# Variants of a minibinder against phosphoribosylglycinamide formyltransferase

The target is phosphoribosylglycinamide formyltransferase from Bacillales.

Target sequence: MDKHKQVETPAGLALLERLRTICTQFPEVQEKVDSFGHITFRVGDKPFVMLGERGLEASFSLKTTPHSQELLLHKGGYTKTPYIGQHGWVSVSGFTTPDWEEIEGLIQEGYLRTAPKRLAKLYREQQGQRR

Starting binder sequence: MKKFVKALYEALTSVEEFKAKGYSYEDIESMAKEYFSYGGNDYSYYRGAILMILFAAGLLMPEIYEKILKKFEENIEEYGVDEDDE

A model of the two together, with the target as the first chain:
Amino acid sequence: MDKHKQVETPAGLALLERLRTICTQFPEVQEKVDSFGHITFRVGDKPFVMLGERGLEASFSLKTTPHSQELLLHKGGYTKTPYIGQHGWVSVSGFTTPDWEEIEGLIQEGYLRTAPKRLAKLYREQQGQRR
Amino acid sequence: MKKFVKALYEALTSVEEFKAKGYSYEDIESMAKEYFSYGGNDYSYYRGAILMILFAAGLLMPEIYEKILKKFEENIEEYGVDEDDE
Repeated sequence: MDKHKQVETPAGLALLERLRTICTQFPEVQEKVDSFGHITFRVGDKPFVMLGERGLEASFSLKTTPHSQELLLHKGGYTKTPYIGQHGWVSVSGFTTPDWEEIEGLIQEGYLRTAPKRLAKLYREQQGQRR
Repeated sequence: MKKFVKALYEALTSVEEFKAKGYSYEDIESMAKEYFSYGGNDYSYYRGAILMILFAAGLLMPEIYEKILKKFEENIEEYGVDEDDE
């Protein structure tokens, strides 16, 4: 099974570990390699985070809304994800120094927007208890 | 079989460089379904699907893309540009 290249570089593996740490906080997230060879994090079998590597550059992408995308692209540090960016996806290069606090918040919002209503409600209730 | 995937598969495999990669019909069907899961089932974004598939295959080159895009658009015209999808 060598149909698709996974993430291999030290920088890419570090991104993967960081994304795993963030995404495993949410109910019923699955990590799955998609048909294009991206490592994806999914809920209800719909992706909201993906990580890929081309050559030596690892990058990851976050599902946002068109409104949020516009703000992030204007702010800087994010680019429009190739091929799917018209659906609100943004990308972050592994060669940059990501703002992980901001990114974790964006990932949480993407999860909540993507998750079935039951899981989104469950997670919001858990967060309300934490305050 | 959906007309979109058929048109896509035939266009992709009409180019020898892509055909040599050995993707099956089922592989292309899976890629198309995945591409459209990222944001909706709006098949007007077919150019993005072709580009992303070529990127994954290591064949994202202008001349290869243009050949495949031309063939895909010809296939779509033949199959269902004027068909009623009742």

All structures, and all verdicts on whether an edit strengthens, weakens or maintains binding, are computed rather than measured.

## S30M, M52E and A56G

The design combining S30M, M52E and A56G ranks worse than the start. Originally, binder S30 in helix 3 hydrogen-bonds to target S35, while in helix 4, M52 rests against target F36 and Y83 and A56 grazes target F36. The variant cannot be placed reliably. A charge between two aromatic rings may be costly, but no single edit can be blamed.

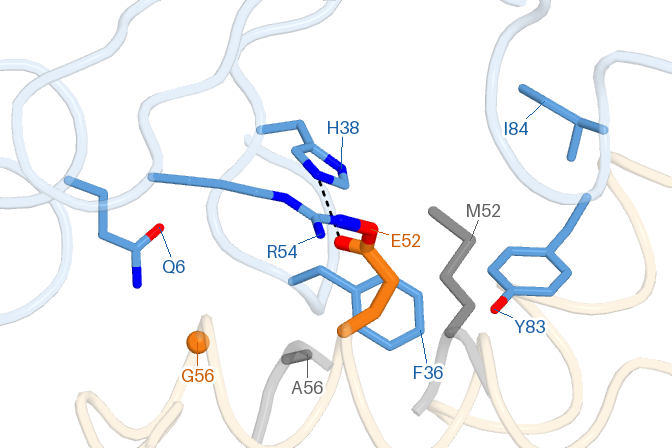
Binder edits M52E and A56G near target F36, H38 and Y83, with old side chains gray, new ones orange and target residues blue. These views use one predicted model apiece and draw its polar contacts as dashes; only those that persist from model to model count as bonds in the text.

## M31R, S37H and Y38F

Together, M31R, S37H and Y38F in helix 3 are expected to hurt binding. Beforehand, binder M31 contacts target S35 and F36, S37 brushes target P47, and Y38 sits among hydrophobic residues while hydrogen-bonding to target D34. Phenylalanine lacks the hydroxyl for that bond, although simultaneous edits and an uncertain structure leave the cause open.

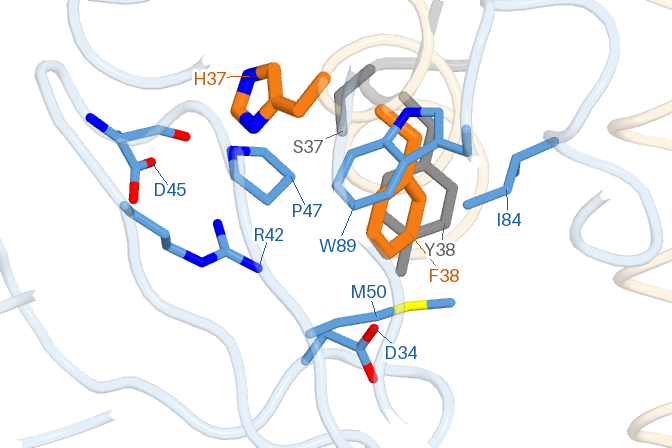
Binder edits Y38F and S37H, with target D34, P47, M50 and W89.

## M52F

M52F alone comes out behind the start in the prediction. The binder's flexible methionine may fit against target F36 and Y83 more easily than a rigid ring, but there is no dependable model of the new contacts.

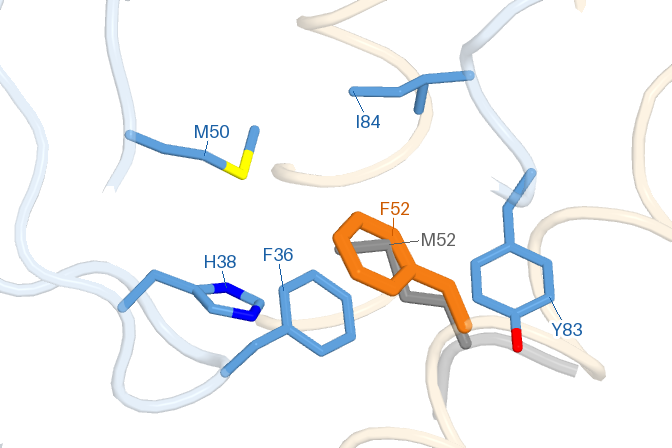
Binder edit M52F beside target F36 and Y83.

## E34I

Predicted affinity is lower with E34I. Binder E34, in helix 3, forms a salt bridge with target R42 despite lying near the negative charge of target D34. The variant's placement is unresolved, but isoleucine cannot make that bridge, which plausibly explains the decline.

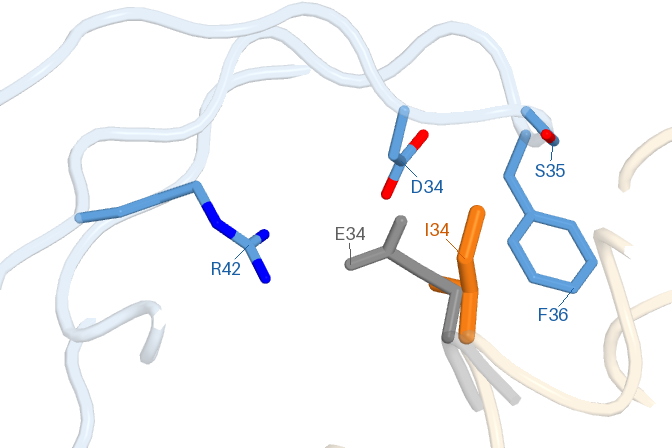
Binder edit E34I, with target D34, S35, F36 and R42.

## S30L, Y38V and A56G

The combination of S30L, Y38V and A56G ranks worse, so the start remains the best design so far. The edits remove the binder hydroxyls facing target S35 and D34, along with the ring that meets target P47, M50, I84 and W89. Glycine may also destabilize helix 4. No trustworthy complex emerges, and these possibilities cannot be separated.

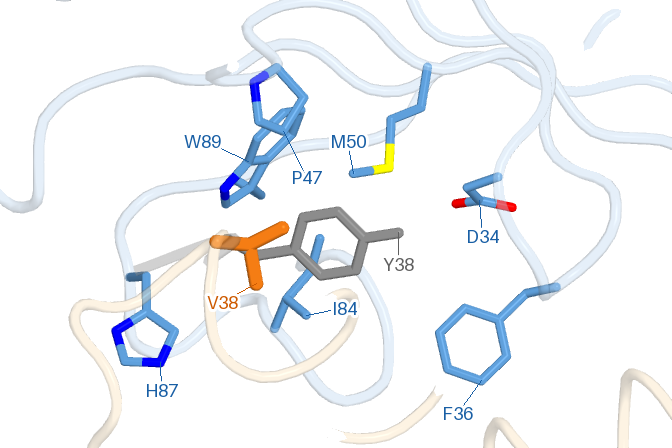
Binder edit Y38V among target D34, P47, M50, I84 and W89.

## A56Y

A56Y is expected to help binding and is carried forward. Where alanine scarcely reaches target F36, tyrosine lies against both F36 and H38 and hydrogen-bonds to the histidine. Filling this space beside helix 4 seems to outweigh two losses: the contact of binder M31 with target S35, and the backbone hydrogen bond of binder G39 to target H87.

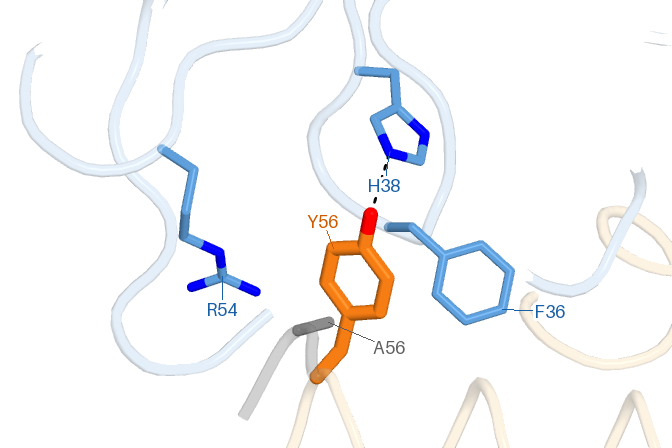
Binder edit A56Y, with target F36, H38 and R54.

## M31W, Y38W and F55I

Adding M31W, Y38W and F55I gives a design that ranks far worse than A56Y alone. Before these edits, binder M31 touches target F36, Y38 occupies the hydrophobic patch around target M50, and F55 leans on target R54 and Y83. Two tryptophans might crowd the interface, but the new arrangement is too uncertain to tell.

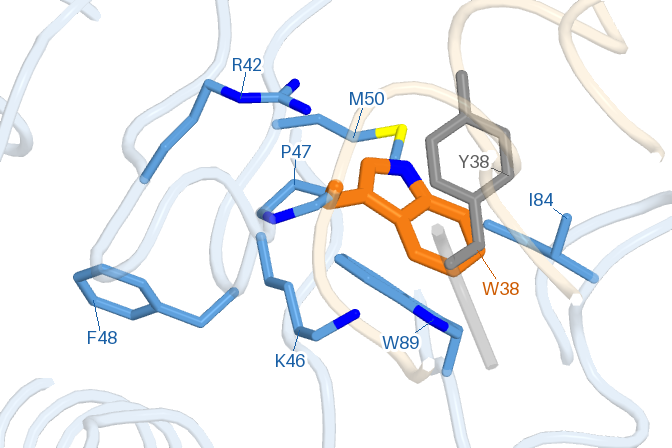
Binder edit Y38W, with the variant laid onto the earlier design's pose, near target P47, M50, I84 and W89.

## E34D, G39V and G40S

With E34D, G39V and G40S, predicted affinity is far higher, and all three join A56Y in the best design so far. The shorter binder D34 keeps the salt bridge to target R42 and adds hydrogen bonds to the side chain and backbone of target S35. Binder V39, ending helix 3, contacts target I84 and H87 and regains the backbone bond to H87. In the following loop, S40 only skims target K63 and H87.

Elsewhere, binder M31 gains a backbone bond to target S35, and binder S37 settles against target P47. The binder loses the hydrogen bonds from S30 to target S35 and from Y35 to target Q86, plus the contact of Y38 with target F36. Better polar geometry and added hydrophobic surface may both contribute, but the gain belongs to the edits as a group.

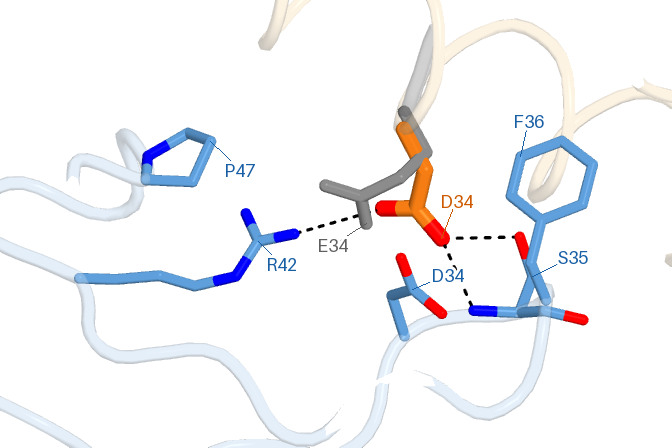
Binder edit E34D, with target D34, S35, F36 and R42.

## F55D

F55D comes out ahead in the prediction and is kept. The phenylalanine in helix 4 simply rests against target R54 and Y83. Aspartate forms a salt bridge with the arginine and hydrogen-bonds to the tyrosine while staying in contact with it, which suggests that this spot suits a complementary charge better than a nonpolar ring. Meanwhile, binder Y56 loses its contacts with target H38, and binder M31 trades its backbone bond to target S35 for packing.

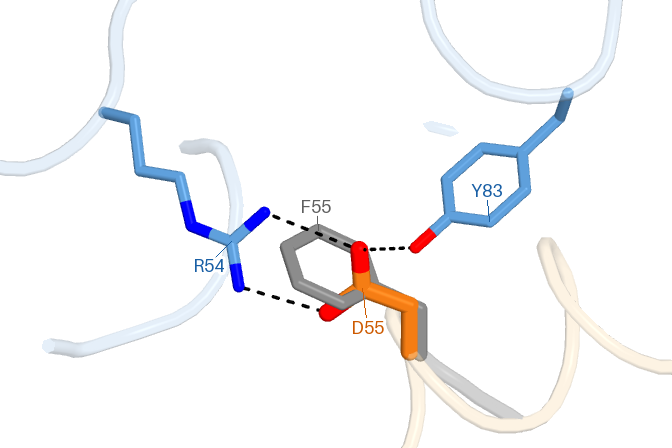
Binder edit F55D beside target R54 and Y83.

## G48M

G48M leaves predicted affinity about unchanged and is not adopted. Methionine at this helix 4 position lies against target Y83, which glycine hardly reaches. That ring already has several binder partners, so another may add little.

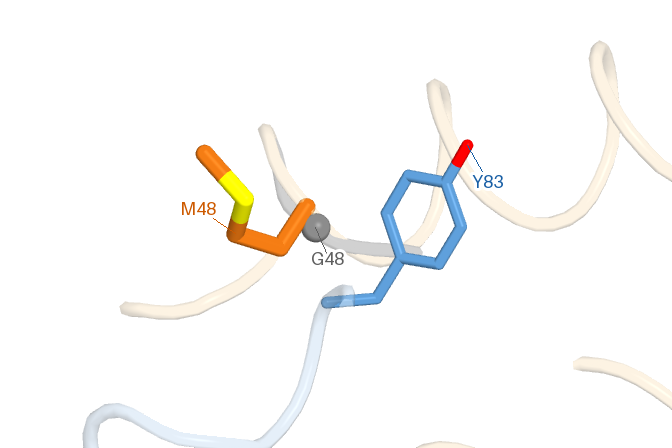
Binder edit G48M next to target Y83.

## D34Q

The D34Q design ranks far worse than the best design so far. Glutamine replaces the salt bridge to target R42 with a hydrogen bond and gives up the hydrogen bonds to target S35, which also loses its contact with binder M31. Relieving the repulsion from target D34 apparently does not compensate. Together with E34I, this points to a preference for an acidic side chain.

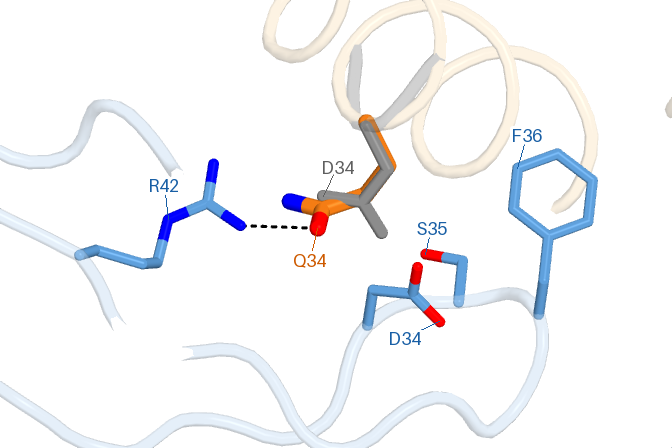
Binder edit D34Q, with target D34, S35, F36 and R42.

## Y38W

On its own, Y38W is expected to hurt binding greatly. Tryptophan retains most of the hydrophobic contacts and the backbone bond to target W89, and it also reaches target F36 and H38. However, it loses the hydrogen bond to target D34 and the contact with target T40. Tyrosine's hydroxyl and shape probably matter more than bulk, consistent with the earlier combinations that replace it.

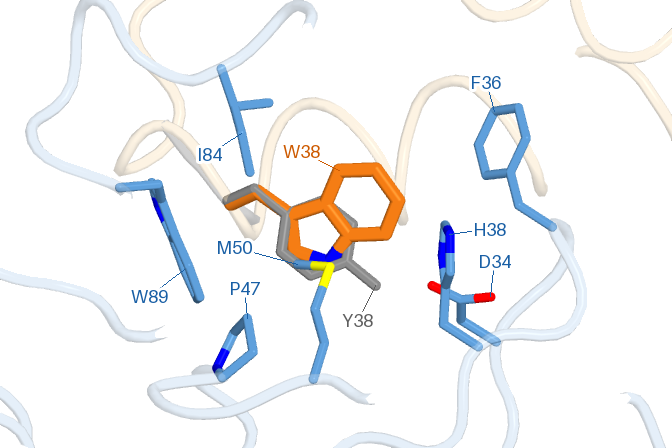
Binder edit Y38W among target D34, F36, H38, M50 and W89.

## I53Y

I53Y, in helix 4, comes out behind in the prediction. Both isoleucine and tyrosine sit against target F36, so the contacts do not explain the difference.

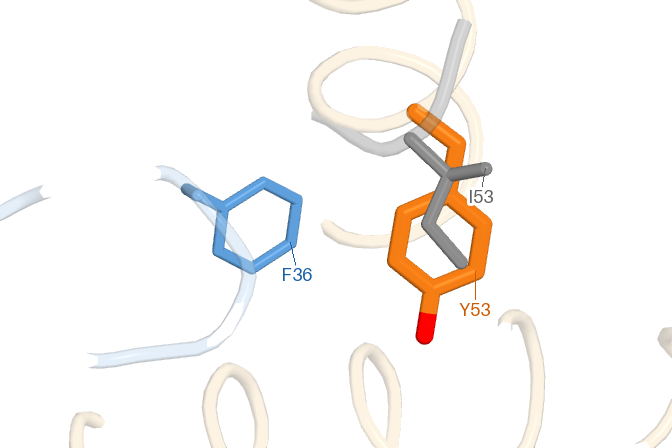
Binder edit I53Y next to target F36.

## L51M

L51M ranks about level with the best design so far and is left out. Either side chain contacts target Y83 from helix 4, as is reasonable for similarly sized hydrophobic residues. A new contact between binder L60 and target Y83 brings no evident benefit.

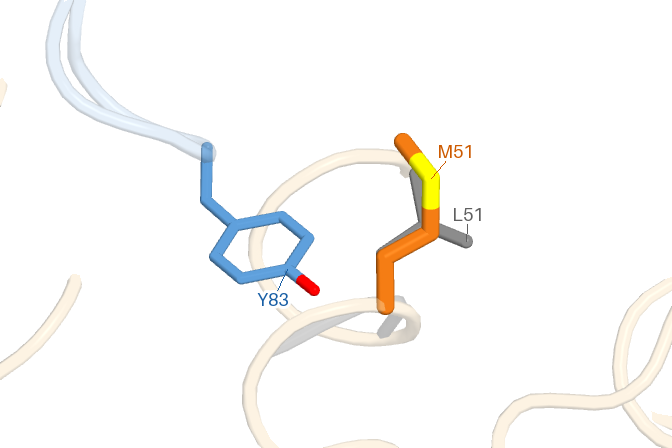
Binder edit L51M beside target Y83.

## S40R

S40R makes little difference to predicted affinity, and serine stays. In the best design so far, binder S40 hydrogen-bonds to target K63. Arginine instead touches target K46, K63 and H87 and hydrogen-bonds to target T114 and the backbone of target P47. Placing a positive charge near two lysines may offset these additions.

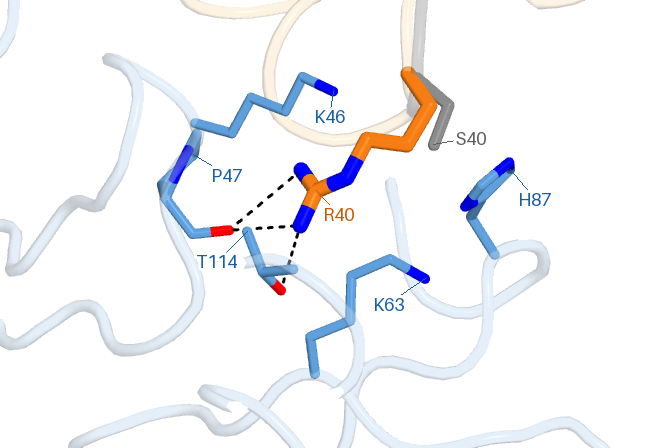
Binder edit S40R, with target K46, P47, K63, H87 and T114.

## Y35S

Y35S lowers predicted affinity. Binder Y35, in helix 3, lies against target Y83 and I84 and hydrogen-bonds to the backbone of Y83. Serine makes only a glancing contact with target F36 and is presumably too short to reach the tyrosine's partners.

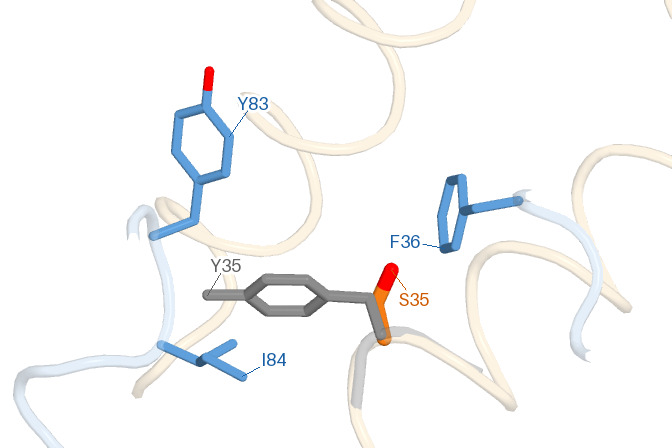
Binder edit Y35S, with target F36, Y83 and I84.

## The design with E34D, G39V, G40S, F55D and A56Y

The best design overall carries E34D, G39V, G40S, F55D and A56Y. It ranks far better than the start, and its interface is predicted with confidence.

Final binder sequence: MKKFVKALYEALTSVEEFKAKGYSYEDIESMAKDYFSYVSNDYSYYRGAILMILDYAGLLMPEIYEKILKKFEENIEEYGVDEDDE

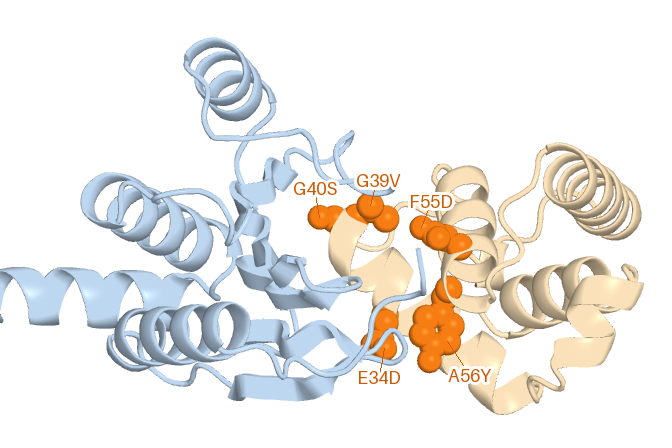
The whole final complex, with the target pale blue, the binder pale orange and side chains that differ from the start as orange spheres.

On binder helix 3, the predictions favor an acid at position 34, facing target R42 and S35, and tyrosines at 35 and 38. Both tyrosines combine hydrophobic packing with a hydrogen bond, Y35 to the backbone of target Y83 and Y38 to target D34. Aspartate over glutamate at 34, valine at 39 against target I84 and H87, and serine at loop position 40 near target K63 are supported as a set.

On helix 4, they favor aspartate at 55 for target R54 and Y83, with methionine at 52, isoleucine at 53 and tyrosine at 56 around target F36. They weigh against neutralizing binder position 34, shortening 35 to serine, enlarging 38 to tryptophan, or introducing phenylalanine at 52 or tyrosine at 53. The extra contacts from S40R, G48M and L51M bring no clear predicted gain, so matching the target's charges, hydrogen-bonding groups and shape appears to count for more than simply touching more of it.